# Designing a minibinder for a Deinococcus barstar family protein

The target is a barstar family protein from Deinococcus.

Target sequence: MRLDDLVTFTDTPDLMDRPDRVVVTIPKQVTTLAELYDFYGEVLGRERYFGRNSAAFVDCLTNPERHATSWQEIVVWHPSLPHMGKRAVRRYFGDLLFALRRVHEIRGRSPSFPLRIRVVFRAGTRQQLVRWSQSELRWLGIDH

Starting binder: DIESAYKRREYLFDALDALSDAKARISSGSSSEKSKTIDELLSQLEKLLDSPDIDNIDAWASIMSKVAKFLAKN

All structures and effects on binding described here are computed, and none has been tested experimentally.

## The end of helix 2

Mutating S to A at binder position 51 leaves a binder predicted to be as good as the starting template. The serine only grazes target R138, and the alanine has no steady contact, so little seems to be at stake. S51 stays.

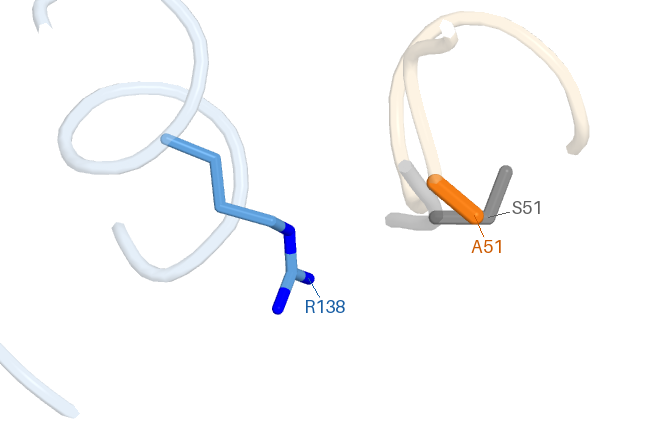
S to A at position 51 near target R138, with the old side chain gray, the new one orange and target residues blue. In every panel, a dashed line is a polar contact in that particular model; only those that persist from model to model count as bonds in the text.

Following P to G at position 52, the target is expected to be bound better than by the template. Proline brushes target R138, while glycine lightly touches S135, R138 and W139. The backbone of binder S51 gains a hydrogen bond to R138, perhaps because glycine lets the loop settle differently. This becomes the template.

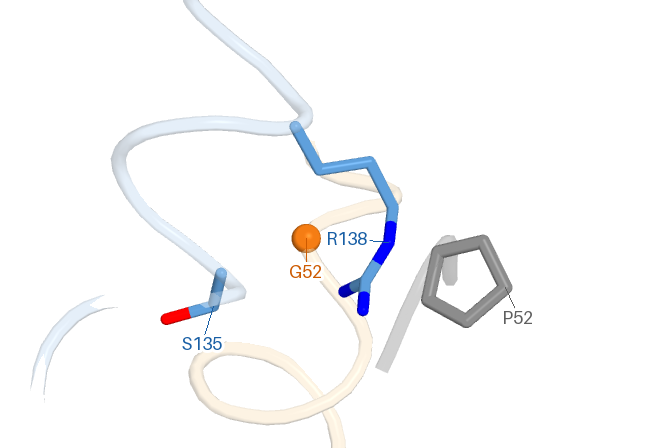
P to G at position 52, beside target S135 and R138.

## Charged and aromatic contacts along the helices

The next round combines R to K at position 9, E to Q at 10, D to L at 50 and S to T at 51, and the model estimates greatly diminished binding. Lysine keeps the salt bridge to target E136 but loses arginine's bridge to D95. Glutamine reduces the bridge with target R91 to a hydrogen bond, and leucine gives up the one with R90. Threonine preserves the backbone bond to R138. The combined loss of charge pairing may be responsible, and the template stays.

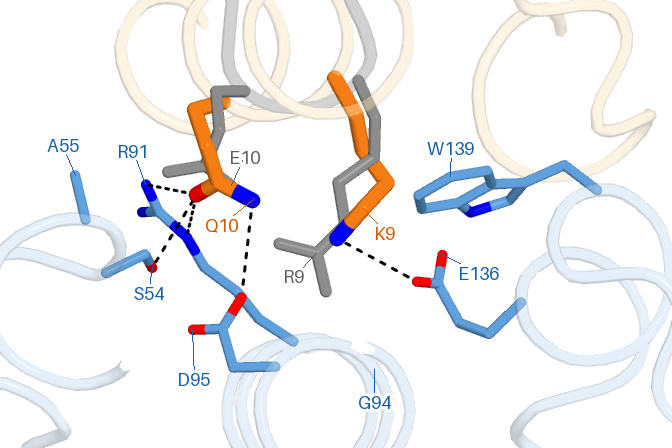
R to K at position 9 and E to Q at 10, among target S54, R91, D95 and E136.

Set against the template, Y to S at position 6, D to Y at 14, E to W at 46 and L to Q at 49 give far weaker predicted binding. The variant cannot be placed reliably, so its contacts are unknown. It removes a tyrosine lying against target A55, F98 and W139, acids paired with R87, R90 and R91, and a leucine resting on R90. None is kept.

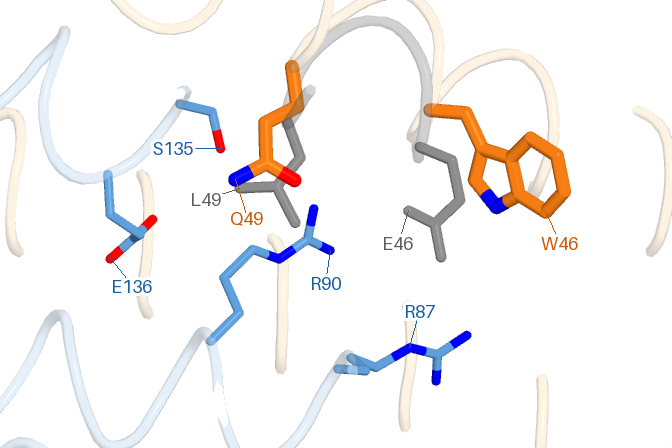
E to W at position 46 and L to Q at 49, laid onto the earlier pose near target R87, R90 and S135.

Relative to the template, the variant with R to M at position 9 is predicted to bind worse. Methionine lies against target E136 and W139, but cannot reproduce arginine's salt bridges to D95 and E136 or its hydrogen bond to the R91 backbone. In this setting, those losses seem to outweigh relief from the nearby positive charge of R91. The template keeps R9.

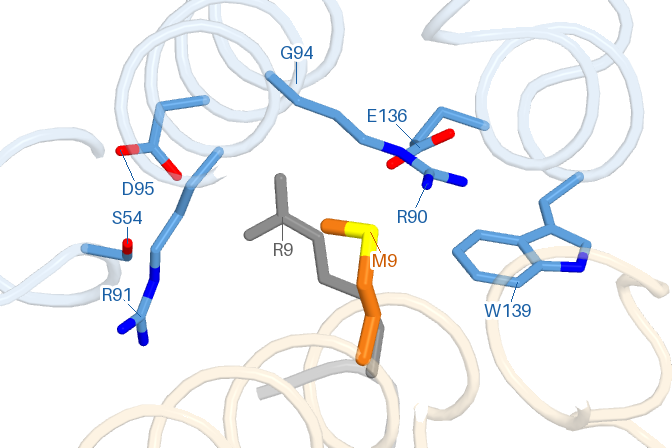
R to M at position 9, with target R91, D95, E136 and W139.

## Around target W139 and the arginines

Predicted affinity with I to P at binder position 54 is essentially unaltered. Both residues offer a nonpolar surface to target W139. Binder L12 gains contact with that ring while I2 and A5 lose their packing against it, apparently an even trade. The mutation is not adopted.

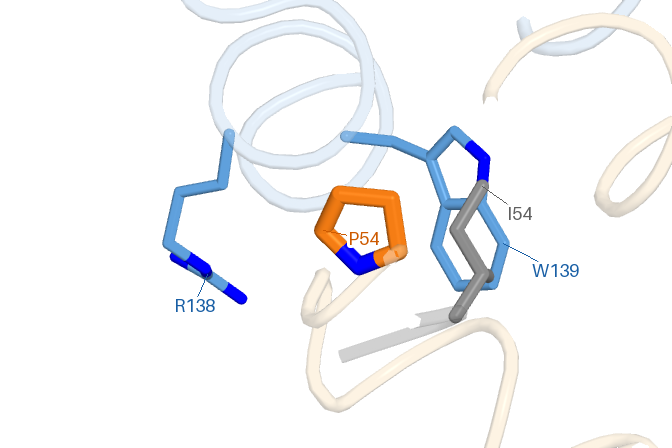
I to P at binder position 54, next to target R138 and W139.

Together, E to D at position 3, R to A at 9, L to E at 16 and S to T at 20 leave a much weaker binder in the prediction. No trustworthy pose emerges. Alanine cannot make arginine's salt bridges, and the other mutations alter residues that meet target F98, R102 and R87, but the blame cannot be apportioned. The template stands.

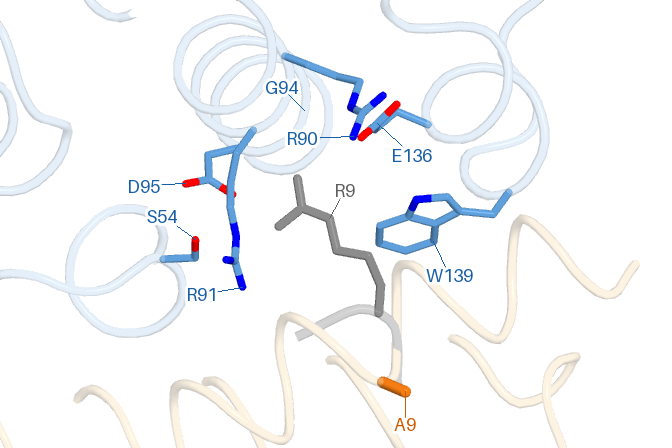
R to A at position 9, facing target R91, D95, E136 and W139.

After E to L at position 3, the target is expected to be bound about as well as by the template. Glutamate rests against target F98 and pairs with R102, whereas leucine merely skims F98. That salt bridge looks dispensable, though E3 is retained.

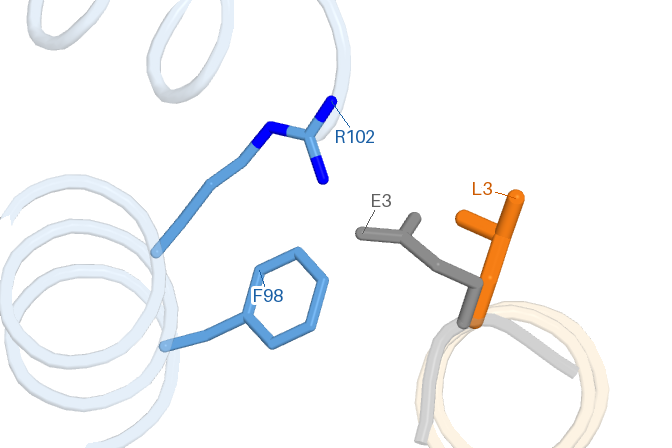
E to L at position 3, near target F98 and R102.

The model finds no real change in binding for E to M at position 46. Salt bridges to target R87 and R90 give way to glancing contacts. Binder D17 and D50 also pair with these arginines in the template, which may explain the tolerance. E46 stays.

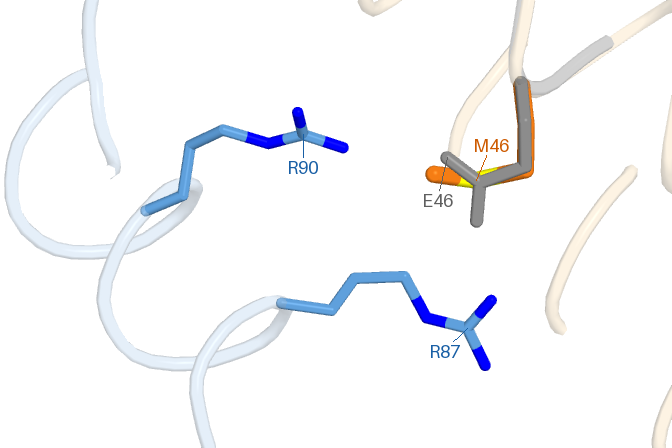
E to M at position 46, beside target R87 and R90.

Compared with the template, R to M at position 9, F to Y at 13, L to M at 42 and I to P at 54 give stronger predicted binding. Tyrosine keeps phenylalanine's packing against target R87 and R91 and adds a hydrogen bond to E136. Binder M9 and P54 sit against W139, joined by R8 and L12, while M42 just reaches R87, where leucine had no steady contact.

Alone, M9 is predicted to be unfavorable and P54 neutral, so context matters. The tyrosine hydroxyl may supply the polar partner that target E136 loses with the arginine, but no variant isolates this. All four mutations enter the template.

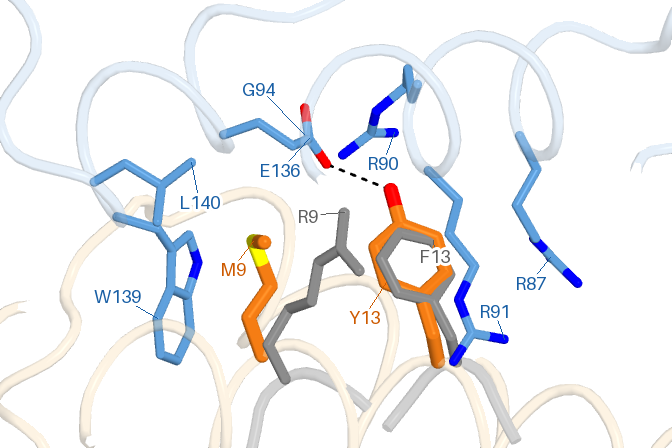
R to M at position 9 and F to Y at 13, with target R87, R91, E136 and W139.

## Helix 1 and the neighboring loop

Against this template, a variant with I to V at position 2, Y to V at 13, L to Y at 48 and D to N at 50 is predicted to bind far worse. Its placement is too uncertain to read contacts from. It shortens a side chain touching target F98, R101 and L140, removes the tyrosine bonded to E136, adds bulk near W139 and neutralizes a partner of R90. It is dropped.

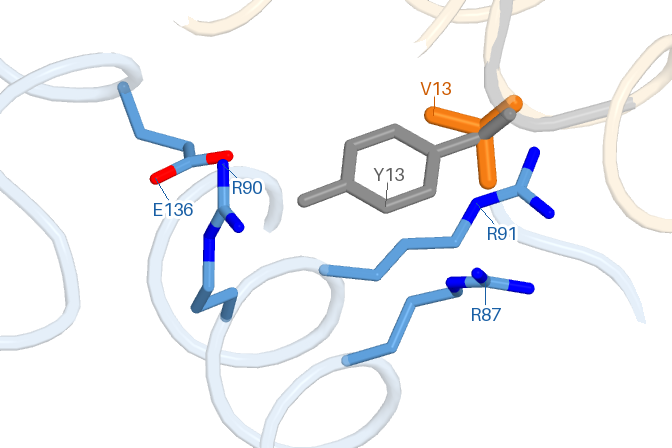
Y to V at position 13, laid onto the earlier pose among target R87, R91 and E136.

With I to L at position 2, predicted affinity is much the same. Leucine nestles against target F98, R101 and L140 just as isoleucine does, suggesting that either branching pattern fits. The template keeps I2.

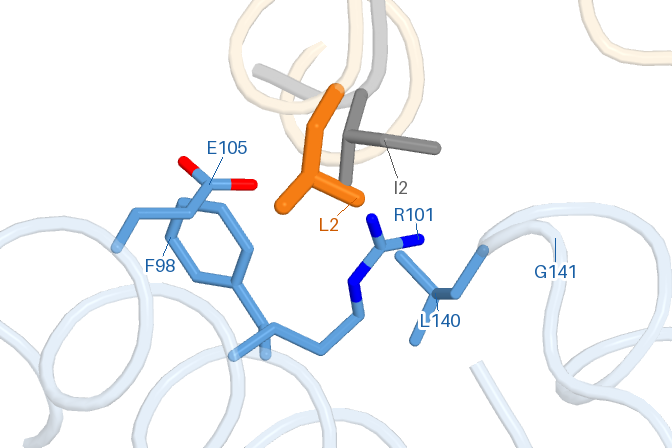
I to L at position 2, by target F98, R101 and L140.

Combining I to L at position 2, Y to F at 6, E to S at 10 and Y to D at 13 leaves a binder expected to be far weaker. F6 finds nonpolar contacts, including target V58 and F98, but lacks the hydroxyl that bonded to D95. D13 still touches R91 but loses R87 and the bond to E136. S10 trades a hydrogen bond to the target's A55 backbone for a backbone-mediated one with R91. Since L2 looks harmless alone, suspicion falls on the others. None is carried forward.

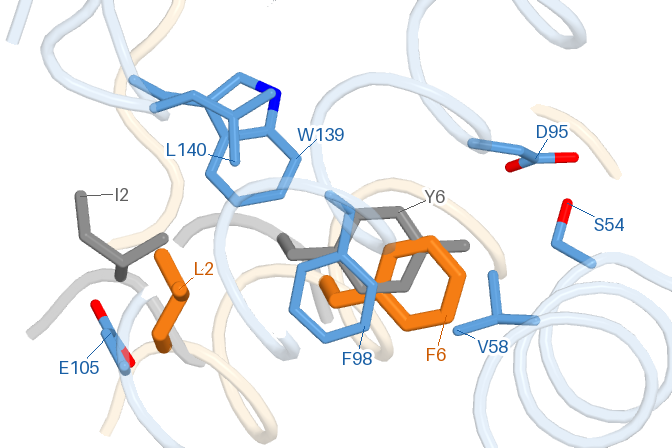
Y to F at position 6 and I to L at 2, with target V58, D95, F98 and L140.

Following D to E at position 53, the target is predicted to be bound as well as by the template. Either acid makes only marginal contact with target W139, so the extra length seems immaterial. D53 stays.

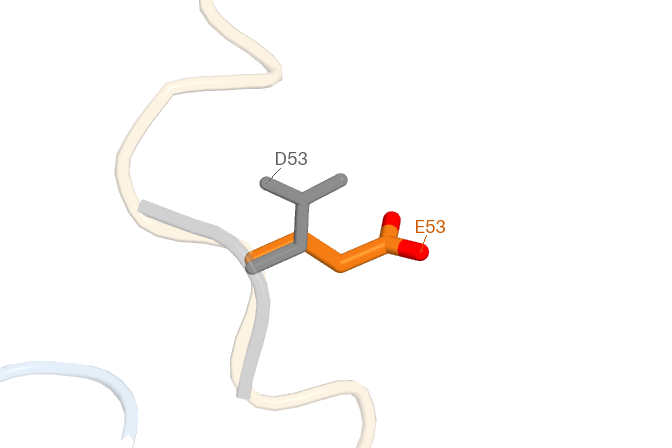
D to E at position 53, with no target residue close enough to draw.

The model estimates that Y to F at position 6, M to K at 9, E to A at 10 and Y to K at 13 sharply diminish binding. K9 gains a salt bridge to target E136, but the bond from position 6 to D95 disappears and A10 has no steady contact. K13 puts positive charge beside target R91, plausibly repelling it, and binder D14 and D17 lose their bridges to that arginine. The template is unchanged.

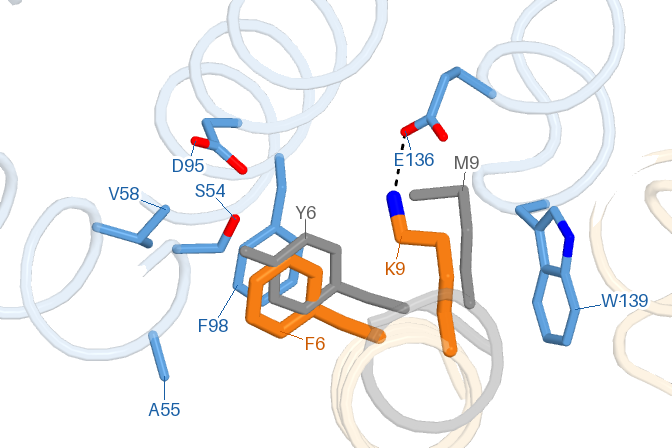
Y to F at position 6 and M to K at 9, near target D95, F98, E136 and W139.

Compared with the template, a variant with A to G at position 5, M to N at 9, E to D at 10 and D to T at 53 is predicted to bind far more weakly. D10 gains a salt bridge to target R91, but N9 keeps only W139 of methionine's partners. G5 grazes W139 as alanine did, T53 loses its light touch, and binder I2 and Y6 come away from L140. Poorer nonpolar packing and glycine's low helix propensity could both contribute. These mutations are discarded.

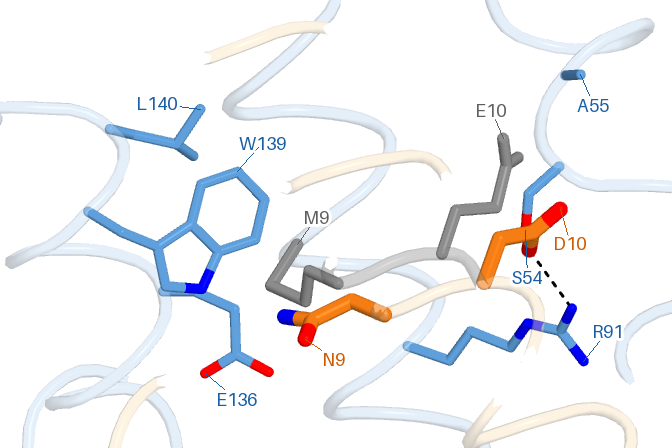
E to D at position 10 and M to N at 9, with target S54, R91, E136 and W139.

## What the target wants

The best design carries R to M at position 9, F to Y at 13, L to M at 42, P to G at 52 and I to P at 54. It is predicted to bind far better than the start, with a confidently modeled interface.

Final binder: DIESAYKRMEYLYDALDALSDAKARISSGSSSEKSKTIDELMSQLEKLLDSGDPDNIDAWASIMSKVAKFLAKN

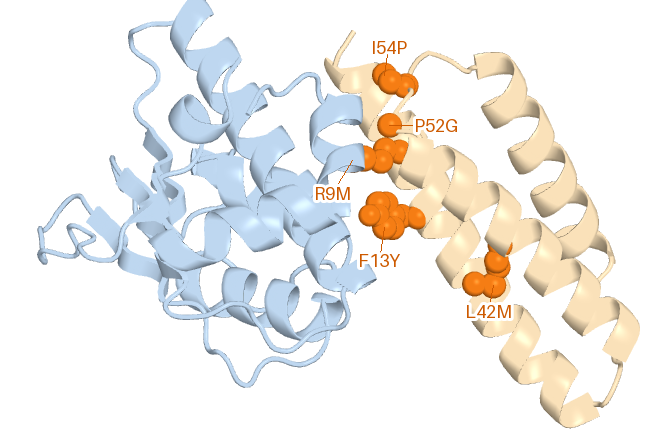
The final complex, with the target pale blue, the binder pale orange and side chains that differ from the start as orange spheres.

The predictions favor an interface carried mainly by binder helix 1. Position 2 suits isoleucine or leucine against target F98 and L140. Tyrosines at 6 and 13 combine ring packing with hydrogen bonds to target D95 and E136. Binder M9, L12 and P54 cover target W139, although methionine is favored only alongside its companion mutations. Glycine is preferred to proline at 52.

Binder acids at 14, 17 and 50 complement target R91 and R90, while positions 3, 46, 51 and 53 tolerate the single substitutions tried. The predictions argue against positive charge at 13 and against replacing binder Y6, E10, Y13 or D50, though each of those warnings rests on several mutations made together.